# Nanobody design against a Denitrobacterium detoxificans protein

The target is the putative Se/S carrier protein-like domain-containing protein from Denitrobacterium detoxificans.

Target sequence: MRLFSGKTETALVVAFDSTASAFAFSDAAGPAGIEGRLVPTPRSLSAGCGMAWRGAPASRESVESLLAAEGIDDARIALLQLK

Starting nanobody, numbered sequentially along the chain: DVQLVESGGGLVQAGGSLRVSCAASGRTFSIYVMGWFRQAPGKEREFVAAIIWSSGITYYADSVKGRFTISRDSAKNTVYLQMNSLKPEDTAVYYCAANVNPELVSYRRESGYDYWGQGTQVTVSS

Modelled complex:
């Protein structure tokens, strides 16, 4: 059924000022049941440490809660259209 | 289209407590995040705390964690900052800020906030 691999979808992207924050978030996300992965920061967010986390928009509240629980206040959250 | 007015600042002795408020008016339905920043004389404005309006999730700068509490009253379109165990280093003008764009949120950065109040002075004497 999937005929077009180049289509975009809305993704939840978390960009970090530091690689330490990116790894701390990613390491905590798995045990918290939040699906996603570290990716290169999309060009539309071309600030920060070059590392971002990508997941589903439905995870937004869980992601925001995890950022608060981990004390990560240097993150930026965006909803982006990505391939 | 959002107006923010801070109040409740004043003079307090070290170790004391103070609560500042920020009333929002205008297109308040658009508010996604409310934040508090502060600026001491001769210093850059720095992040203090933020709250996500719908969920109530909060974020704090390390320097105030455990001493300050941000909260909101949705019926009054008002955010509060309860400041306990105040130190002379907390002396600053405290600014309320609002983000109205959930598609791009930056909690600790001034650039993440679209509307700003004029500030309220908090002075902590030793």
């Amino acid at each position: 059924m999937r005929l077009f691999s180049g289509k975009t979808e809305t993704a939840l992207v978390v960009a970090f000022d530091s690689t330490a924050s990116a790894f701390a978030f990613s390491d905590a996300a798995g045990p918290a049941g939040i699906e996603g992965r570290l990716v290169p920061t999309p060009r539309s967010l071309s600030a920060g440490c070059g590392m971002a986390w990508r997941g589903a928009p439905a995870s937004r509240e869980s992601v925001e809660s995890l950022l608060a629980a981990e004390g990560i206040d240097d993150a930026r959250i965006a909803l982006l259209q990505l391939k | 289209d959002v107006q923010l007015v801070e109040s409740g600042g004043g003079l307090v002795q070290a170790g004391g407590s103070l609560r500042v408020s920020c009333a929002a008016s205008g297109r308040t339905f658009s508010i996604y995040v409310m934040g508090w920043f502060r600026q001491a004389p001769g210093k850059e404005r720095e992040f203090v705390a933020a709250i996500i309006w719908s969920s109530g999730i909060t974020y704090y700068a390390d320097s105030v964690k455990g001493r300050f509490t941000i909260s909101r009253d949705s019926a009054k379109n008002t955010v509060y900052l309860q400041m306990n165990s105040l130190k002379p280093e907390d002396t600053a003008v405290y600014y309320c800020a609002a983000n109205v764009n959930p598609e791009l949120v930056s909690y600790r950065r001034e650039s993440g906030y679209d509307y700003w109040g004029q500030g309220t002075q908090v002075t902590v004497s030793s």

All structures here come from models, and their binding effects are computed rather than measured.

## 1. Ser55Asp

True or false: Ser55Asp strengthens predicted binding?

Result: False; predicted binding gets much weaker. The binder's Ser55, in CDR2, only grazes target Glu61, and the mutant has no reliable docked position. A carboxylate placed beside that acidic helix residue is probably repelled.

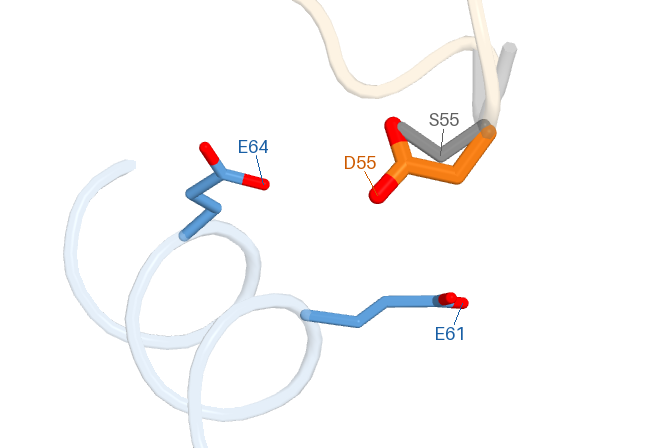
Ser55Asp is overlaid on the earlier pose near target Glu61 and Glu64, with the old side chain gray, the new one orange and target residues blue. Throughout, dashed lines are the polar contacts of just the one model drawn; the text follows the consensus of the predictions, so the two can differ.

## 2. Tyr107Glu

Does Tyr107Glu compromise predicted binding relative to the current lead?

Result: Yes, it compromises it severely. Tyr107, in the binder's CDR3, hydrogen-bonds to target Glu64 and rests against Ile77. With glutamate there, the model cannot place the binder with confidence. Losing the ring and bringing negative charge toward Glu64 may both contribute.

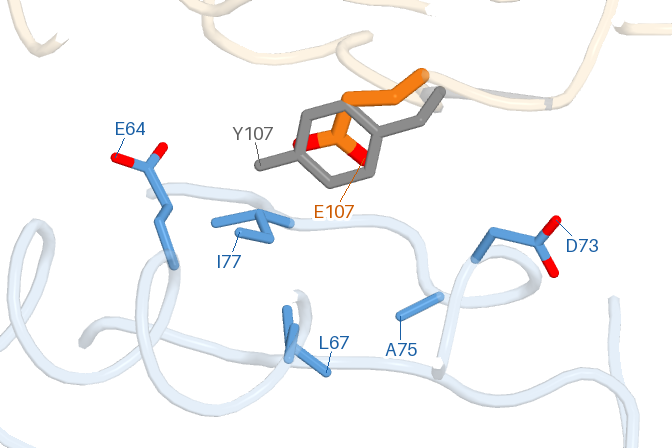
Tyr107Glu is overlaid on the earlier pose near target Glu64, Leu67 and Ile77.

## 3. Ile52Thr/Ser106Asn/Tyr107Leu

Can you say whether Ile52Thr/Ser106Asn/Tyr107Leu raises predicted binding?

Result: It doesn't; it lowers it sharply. In the current lead, Ile52 of CDR2 lies against target Glu64, Ser106 of CDR3 against Arg76, and Tyr107 bridges Glu64 and Ile77. The mutant's docking is uncertain. Threonine offers less nonpolar surface and leucine lacks tyrosine's hydroxyl, but no single swap can be blamed.

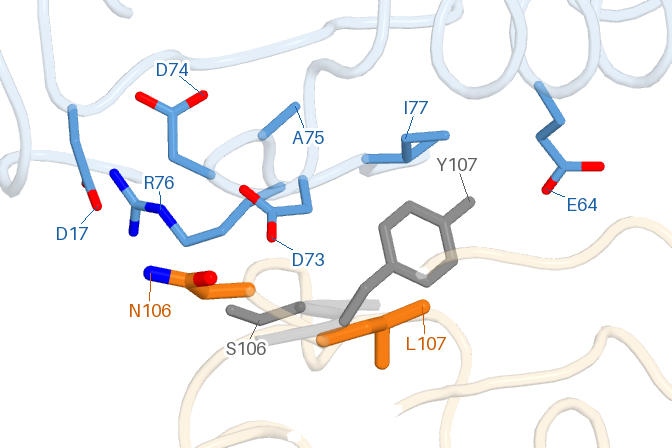
Tyr107Leu and Ser106Asn are overlaid on the earlier pose near target Glu64, Arg76 and Ile77.

## 4. Leu104Phe

Should I expect Leu104Phe to boost binding?

Result: No, expect a steep decline. The binder's Leu104, in CDR3, brushes target Leu45, Ile77 and Ala78. Phenylalanine settles against Leu45 alone, while binder Asp62 comes close to the like-charged target Asp73. The bulkier ring may nudge the binder into a poorer fit, though these contacts hardly explain so large a loss.

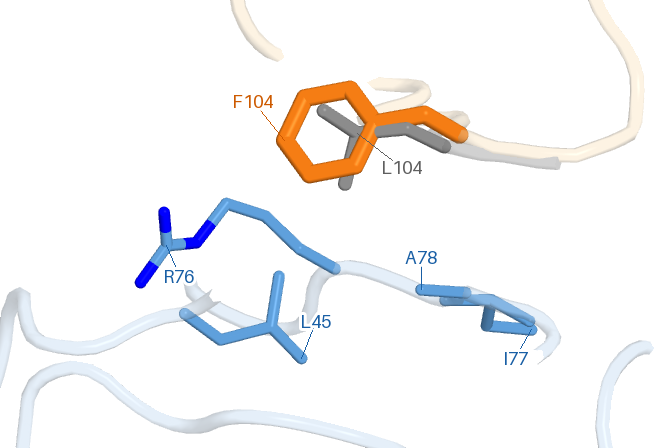
Leu104Phe is shown with target Leu45, Ile77 and Ala78.

## 5. Tyr59Gln

Is Tyr59Gln a good idea or a bad idea for binding?

Result: A bad idea; predicted binding drops steeply. Tyr59, in the binder's CDR2, hydrogen-bonds to the backbone of target Glu64 and covers Leu67 and Ala68. The mutant yields no dependable complex. Glutamine can also hydrogen-bond, but its flexible, polar side chain is probably a poor cover for this nonpolar helix patch.

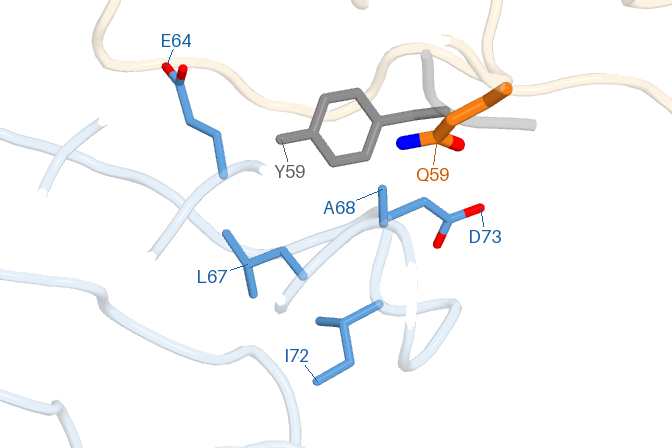
Tyr59Gln is shown with target Glu64, Leu67 and Ala68.

## 6. Leu104Tyr

True or false: Leu104Tyr strengthens predicted binding?

Result: False; predicted binding gets far weaker. Leucine's light contacts with target Leu45, Ile77 and Ala78 give way to a complex the model cannot resolve. Together with the phenylalanine mutant, this suggests that an aromatic ring fits poorly at binder position 104.

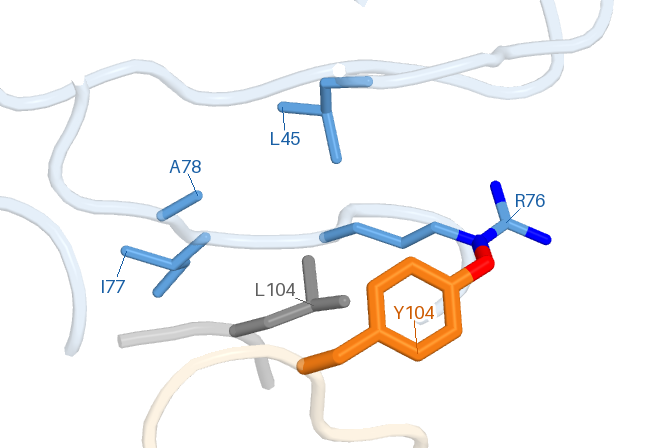
Leu104Tyr is shown with target Leu45, Ile77 and Ala78.

## 7. Ile52Asn/Ile57Ala/Ser106Gln

Does Ile52Asn/Ile57Ala/Ser106Gln compromise predicted binding relative to the current lead?

Result: Yes, and heavily. Both CDR2 isoleucines lean on target Glu64, Ile57 also reaches Ser65, and binder Ser106 meets target Arg76. No trustworthy pose emerges for the mutant. Stripping nonpolar bulk away from the helix is a plausible cause, although the swaps are not separated.

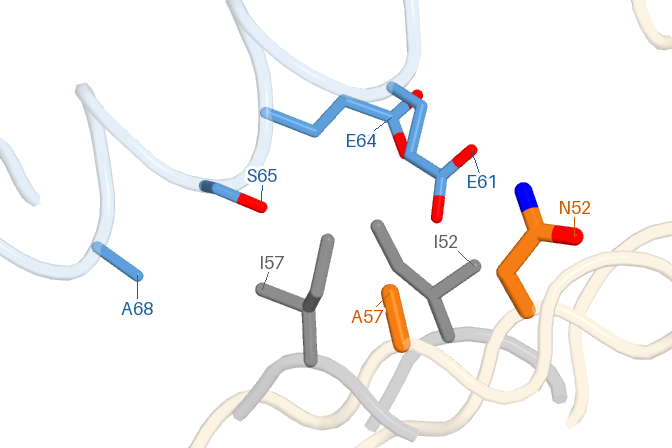
Ile57Ala and Ile52Asn are shown with target Glu61, Glu64 and Ser65.

## 8. Tyr59Thr/Ser106Thr/Tyr107Phe

Can you say whether Tyr59Thr/Ser106Thr/Tyr107Phe raises predicted binding?

Result: It does, and this mutant becomes the current lead. The binder shifts on the target. Its Thr59 hydrogen-bonds to the backbone of target Ala68, and Thr106 bonds to Asp74 where serine lay against Arg76. Phe107 gives up tyrosine's contacts with target Glu64 and Ile77, covers Leu67 and Ala68, and makes a backbone hydrogen bond to Asp73.

CDR3 also slides along the target strand: binder Glu103 now pairs its backbone with target Ile77 instead of Leu79, displacing binder Val105. The smaller residue at 59 may free the nonpolar patch for Phe107, but the credit belongs to the swaps as a set.

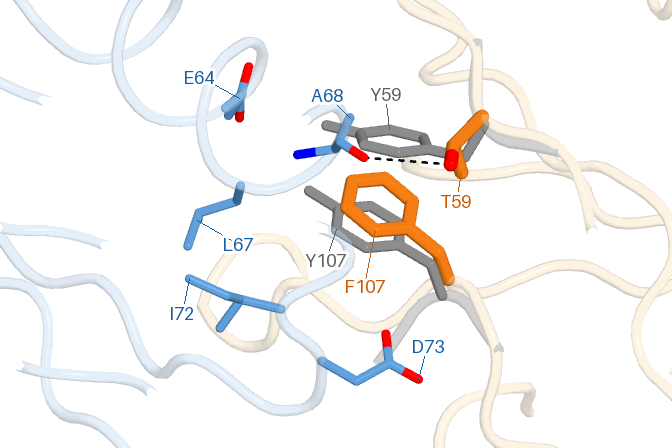
Tyr107Phe and Tyr59Thr are shown near target Leu67, Ala68 and Asp73, with the old binder overlaid on the new pose.

## 9. Thr106Val

Should I expect Thr106Val to boost binding?

Result: Yes, a boost is predicted, and the swap joins the current lead. Valine has threonine's shape without the hydroxyl, so binder residue 106 drops its hydrogen bond to target Asp74 and nestles against Asp73. Binder Leu104, Val105 and Arg109 also let go of Asp74, while Val105 gains contact with target Ala75. A better-seated CDR3 apparently outweighs the lost polar contacts.

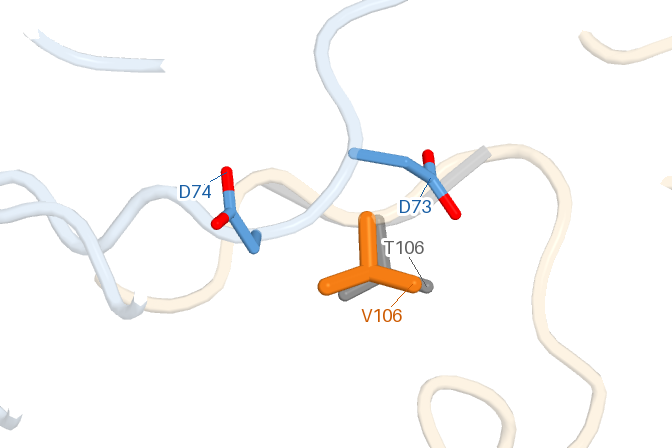
Thr106Val is shown with target Asp73 and Asp74.

## 10. Ser55Thr/Glu103Asp/Arg108Val

Is Ser55Thr/Glu103Asp/Arg108Val a good idea or a bad idea for binding?

Result: A bad idea; predicted binding falls a long way. In the current lead, Ser55 sits against target Glu61, Glu103 pairs with Ile77, and Arg108 of CDR3 lies along Asp73 with a backbone hydrogen bond to it. The mutant cannot be docked reliably. Two swaps are conservative, making the loss of arginine beside an acidic loop the likeliest, though unproven, cause.

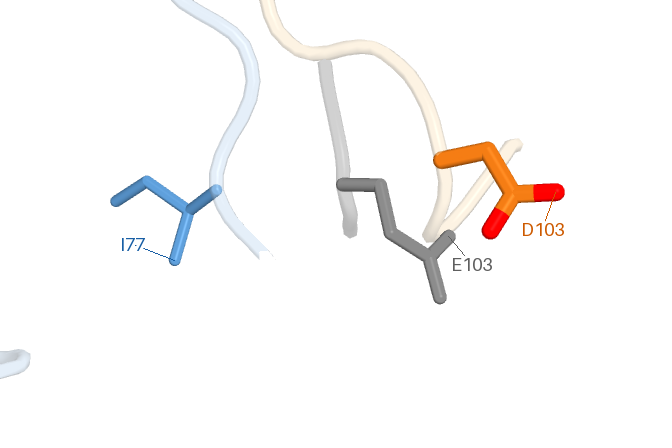
Glu103Asp is overlaid on the earlier pose beside target Ile77.

## 11. Ile57Pro/Arg108Tyr/Arg109Trp

True or false: Ile57Pro/Arg108Tyr/Arg109Trp strengthens predicted binding?

Result: False; predicted binding is far weaker. Binder Ile57 spans target Glu61, Glu64 and Ser65, while both CDR3 arginines hold Asp73, Arg109 through a salt bridge. The mutant's placement is doubtful. Proline could distort CDR2, and the aromatic rings remove positive charge facing the target's acidic loop; either might be enough.

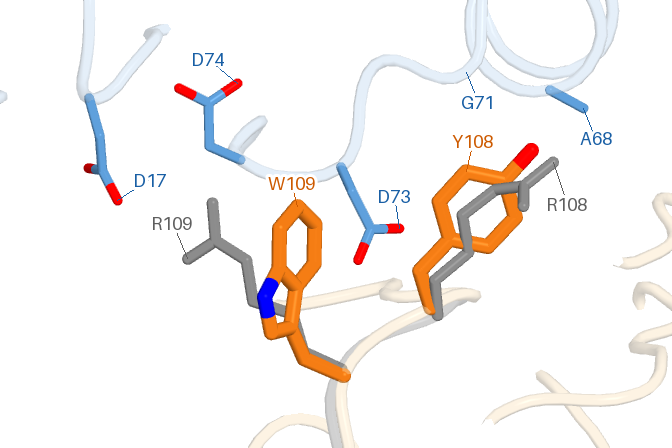
Arg109Trp and Arg108Tyr are overlaid on the earlier pose near target Asp73 and Asp74.

## 12. Tyr32Arg/Ile52Val/Arg109Lys

Does Tyr32Arg/Ile52Val/Arg109Lys compromise predicted binding relative to the current lead?

Result: Yes, considerably. Tyr32, in the binder's CDR1, hydrogen-bonds to target Arg60 and Glu64. Arginine there forms a salt bridge with Glu64 but brings like charge next to Arg60. The shorter Val52 scarcely reaches target Glu64, and Lys109 moves the salt bridge from Asp73 to Asp74, losing the backbone bond to Asp73. Each swap has a plausible cost, and their shares are unknown.

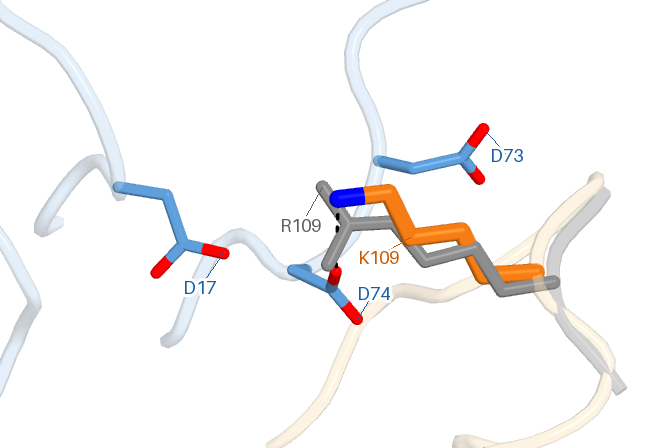
Arg109Lys is shown with target Asp17, Asp73 and Asp74.

## 13. Val106Arg

Can you say whether Val106Arg raises predicted binding?

Result: It doesn't; it lowers it. Arg106 keeps valine's contact with target Asp73 and adds a salt bridge to Asp17, while binder Thr59 closes on target Ala68. However, binder Phe107, Arg108 and Arg109 all lose their backbone hydrogen bonds to Asp73. The new charge pair seems to be worth less than the loop geometry it disturbs.

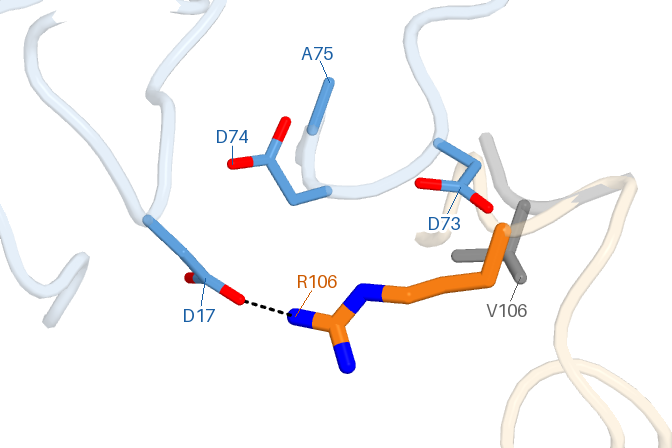
Val106Arg is shown with target Asp17, Asp73 and Asp74.

## 14. Ser55Tyr/Arg108Lys/Arg109Glu

Should I expect Ser55Tyr/Arg108Lys/Arg109Glu to boost binding?

Result: No, expect a large decline. The model finds no convincing pose. Glutamate at binder position 109 would turn the attraction to target Asp73 into repulsion, and tyrosine may crowd the spot where Ser55 meets target Glu61. Whether lysine alone could serve at 108 stays open.

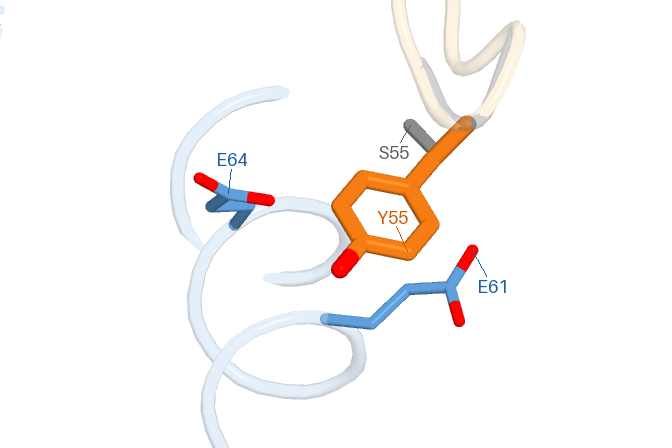
Ser55Tyr is overlaid on the earlier pose near target Glu61 and Glu64.

## 15. Arg108Asp

Is Arg108Asp a good idea or a bad idea for binding?

Result: A bad idea; predicted binding drops sharply. Binder Arg108 runs alongside target Asp73 and bonds to it through the backbone. Aspartate leaves the docking unresolved, probably because it replaces a long, positive side chain with a short, negative one next to another carboxylate.

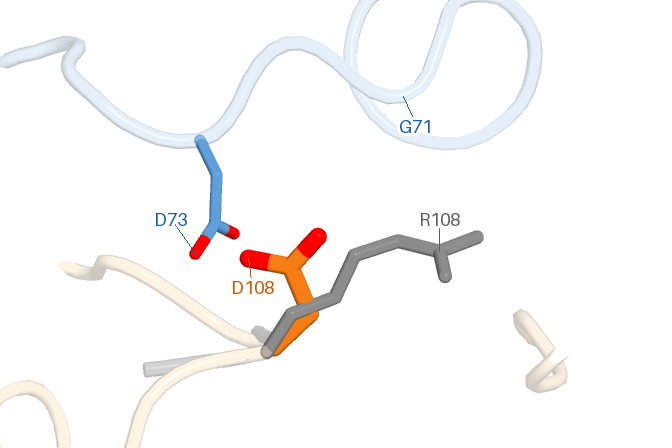
Arg108Asp is overlaid on the earlier pose near target Gly71 and Asp73.

## 16. Arg108Val

True or false: Arg108Val alone strengthens predicted binding?

Result: False; predicted binding gets much weaker, again without a credible pose. This swap is enough to reproduce the loss in mutant 10. Since valine is neutral, repulsion cannot be the whole story at binder position 108; arginine's reach or charge beside target Asp73 seems to matter.

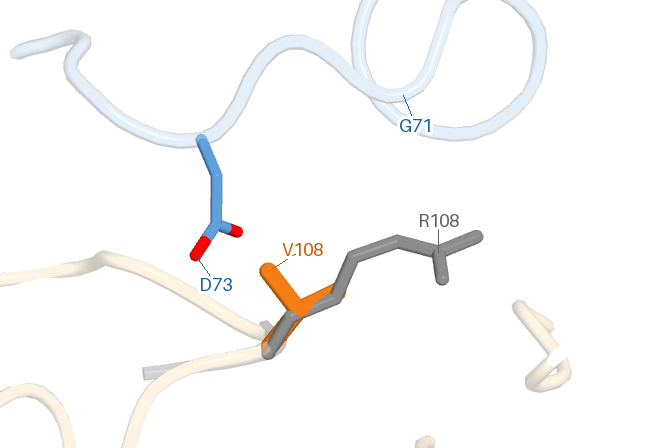
Arg108Val is overlaid on the earlier pose near target Gly71 and Asp73.

## 17. Arg108Tyr

Does Arg108Tyr alone compromise predicted binding relative to the current lead?

Result: Yes, it compromises it badly. Tyr108 keeps arginine's contacts with target Asp73, touches Gly71 and hydrogen-bonds to the backbone of Ala68. Yet the pose moves, and binder Val106 loses contact with Asp73. Aspartate, valine and tyrosine all lack positive charge, which suggests that this charge helps even though Arg108 forms no salt bridge in the current lead.

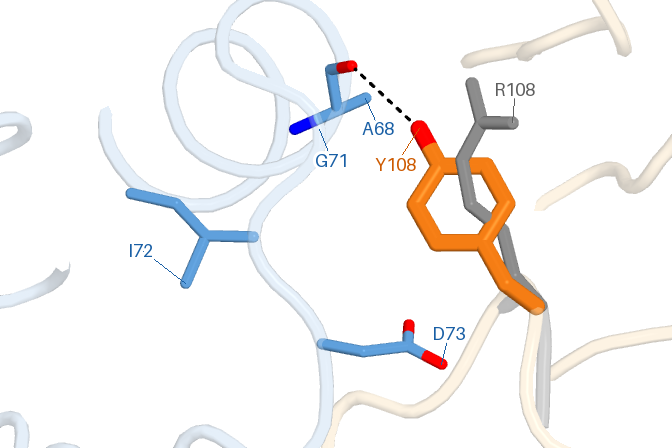
Arg108Tyr is shown with target Ala68, Gly71 and Asp73.

## 18. Thr59Tyr

Can you say whether Thr59Tyr raises predicted binding?

Result: It doesn't; it lowers it greatly. Binder Thr59 by now only skims target Ala68, yet restoring the original tyrosine leaves no secure pose. The ring would probably compete with binder Phe107 for the patch around Ala68, so a residue that suits the starting pose need not suit the shifted one.

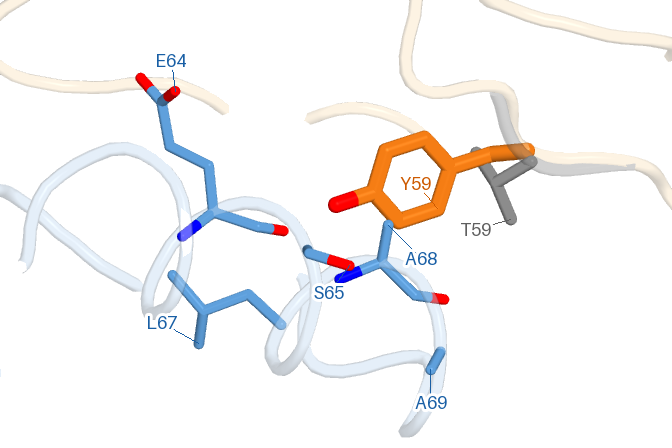
Thr59Tyr is overlaid on the earlier pose near target Glu64, Leu67 and Ala68.

## What this target wants from a binder

The best design is mutant 9, which carries Tyr59Thr/Ser106Val/Tyr107Phe. It is predicted to bind far better than the starting nanobody, with a confidently modelled interface.

Final sequence: DVQLVESGGGLVQAGGSLRVSCAASGRTFSIYVMGWFRQAPGKEREFVAAIIWSSGITTYADSVKGRFTISRDSAKNTVYLQMNSLKPEDTAVYYCAANVNPELVVFRRESGYDYWGQGTQVTVSS

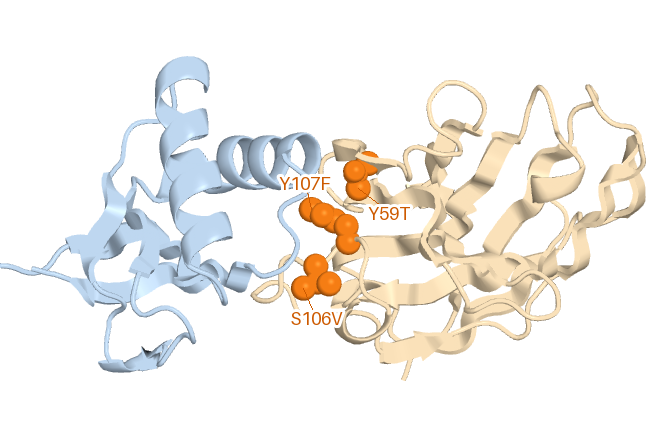
The whole final complex is shown with the target pale blue, the binder pale orange and the side chains that differ from the start as orange spheres.

Along the target helix, the predictions favor uncharged binder residues: Tyr32 to hydrogen-bond with target Arg60 and Glu64, isoleucines at 52 and 57 to lie against Glu64, and a small Ser55 beside Glu61. Binder Phe107 covers target Ala68, apparently helped by a compact Thr59. Positions 32, 52 and 57 change only in combinations, so their preferences are less certain.

Along the target strand, CDR3 works largely through its backbone, with binder Pro102 bonding to the helix's Arg60 and Glu103 and Val105 pairing with target Ile77 and Ala75. The side chain of Val105 fits against target Leu67, Ala75 and Ile77. At target Asp73, the predictions favor a small, nonpolar Val106, backbone hydrogen bonds from binder residues 107 to 109, and arginines at 108 and 109, the latter forming a salt bridge.

They disfavor acidic residues at binder positions 55, 107 and 108, aromatic rings at 104, and tyrosine at 59 once the pose has shifted. An added salt bridge or hydrogen bond is predicted to be a poor trade when it loosens the hold on target Asp73.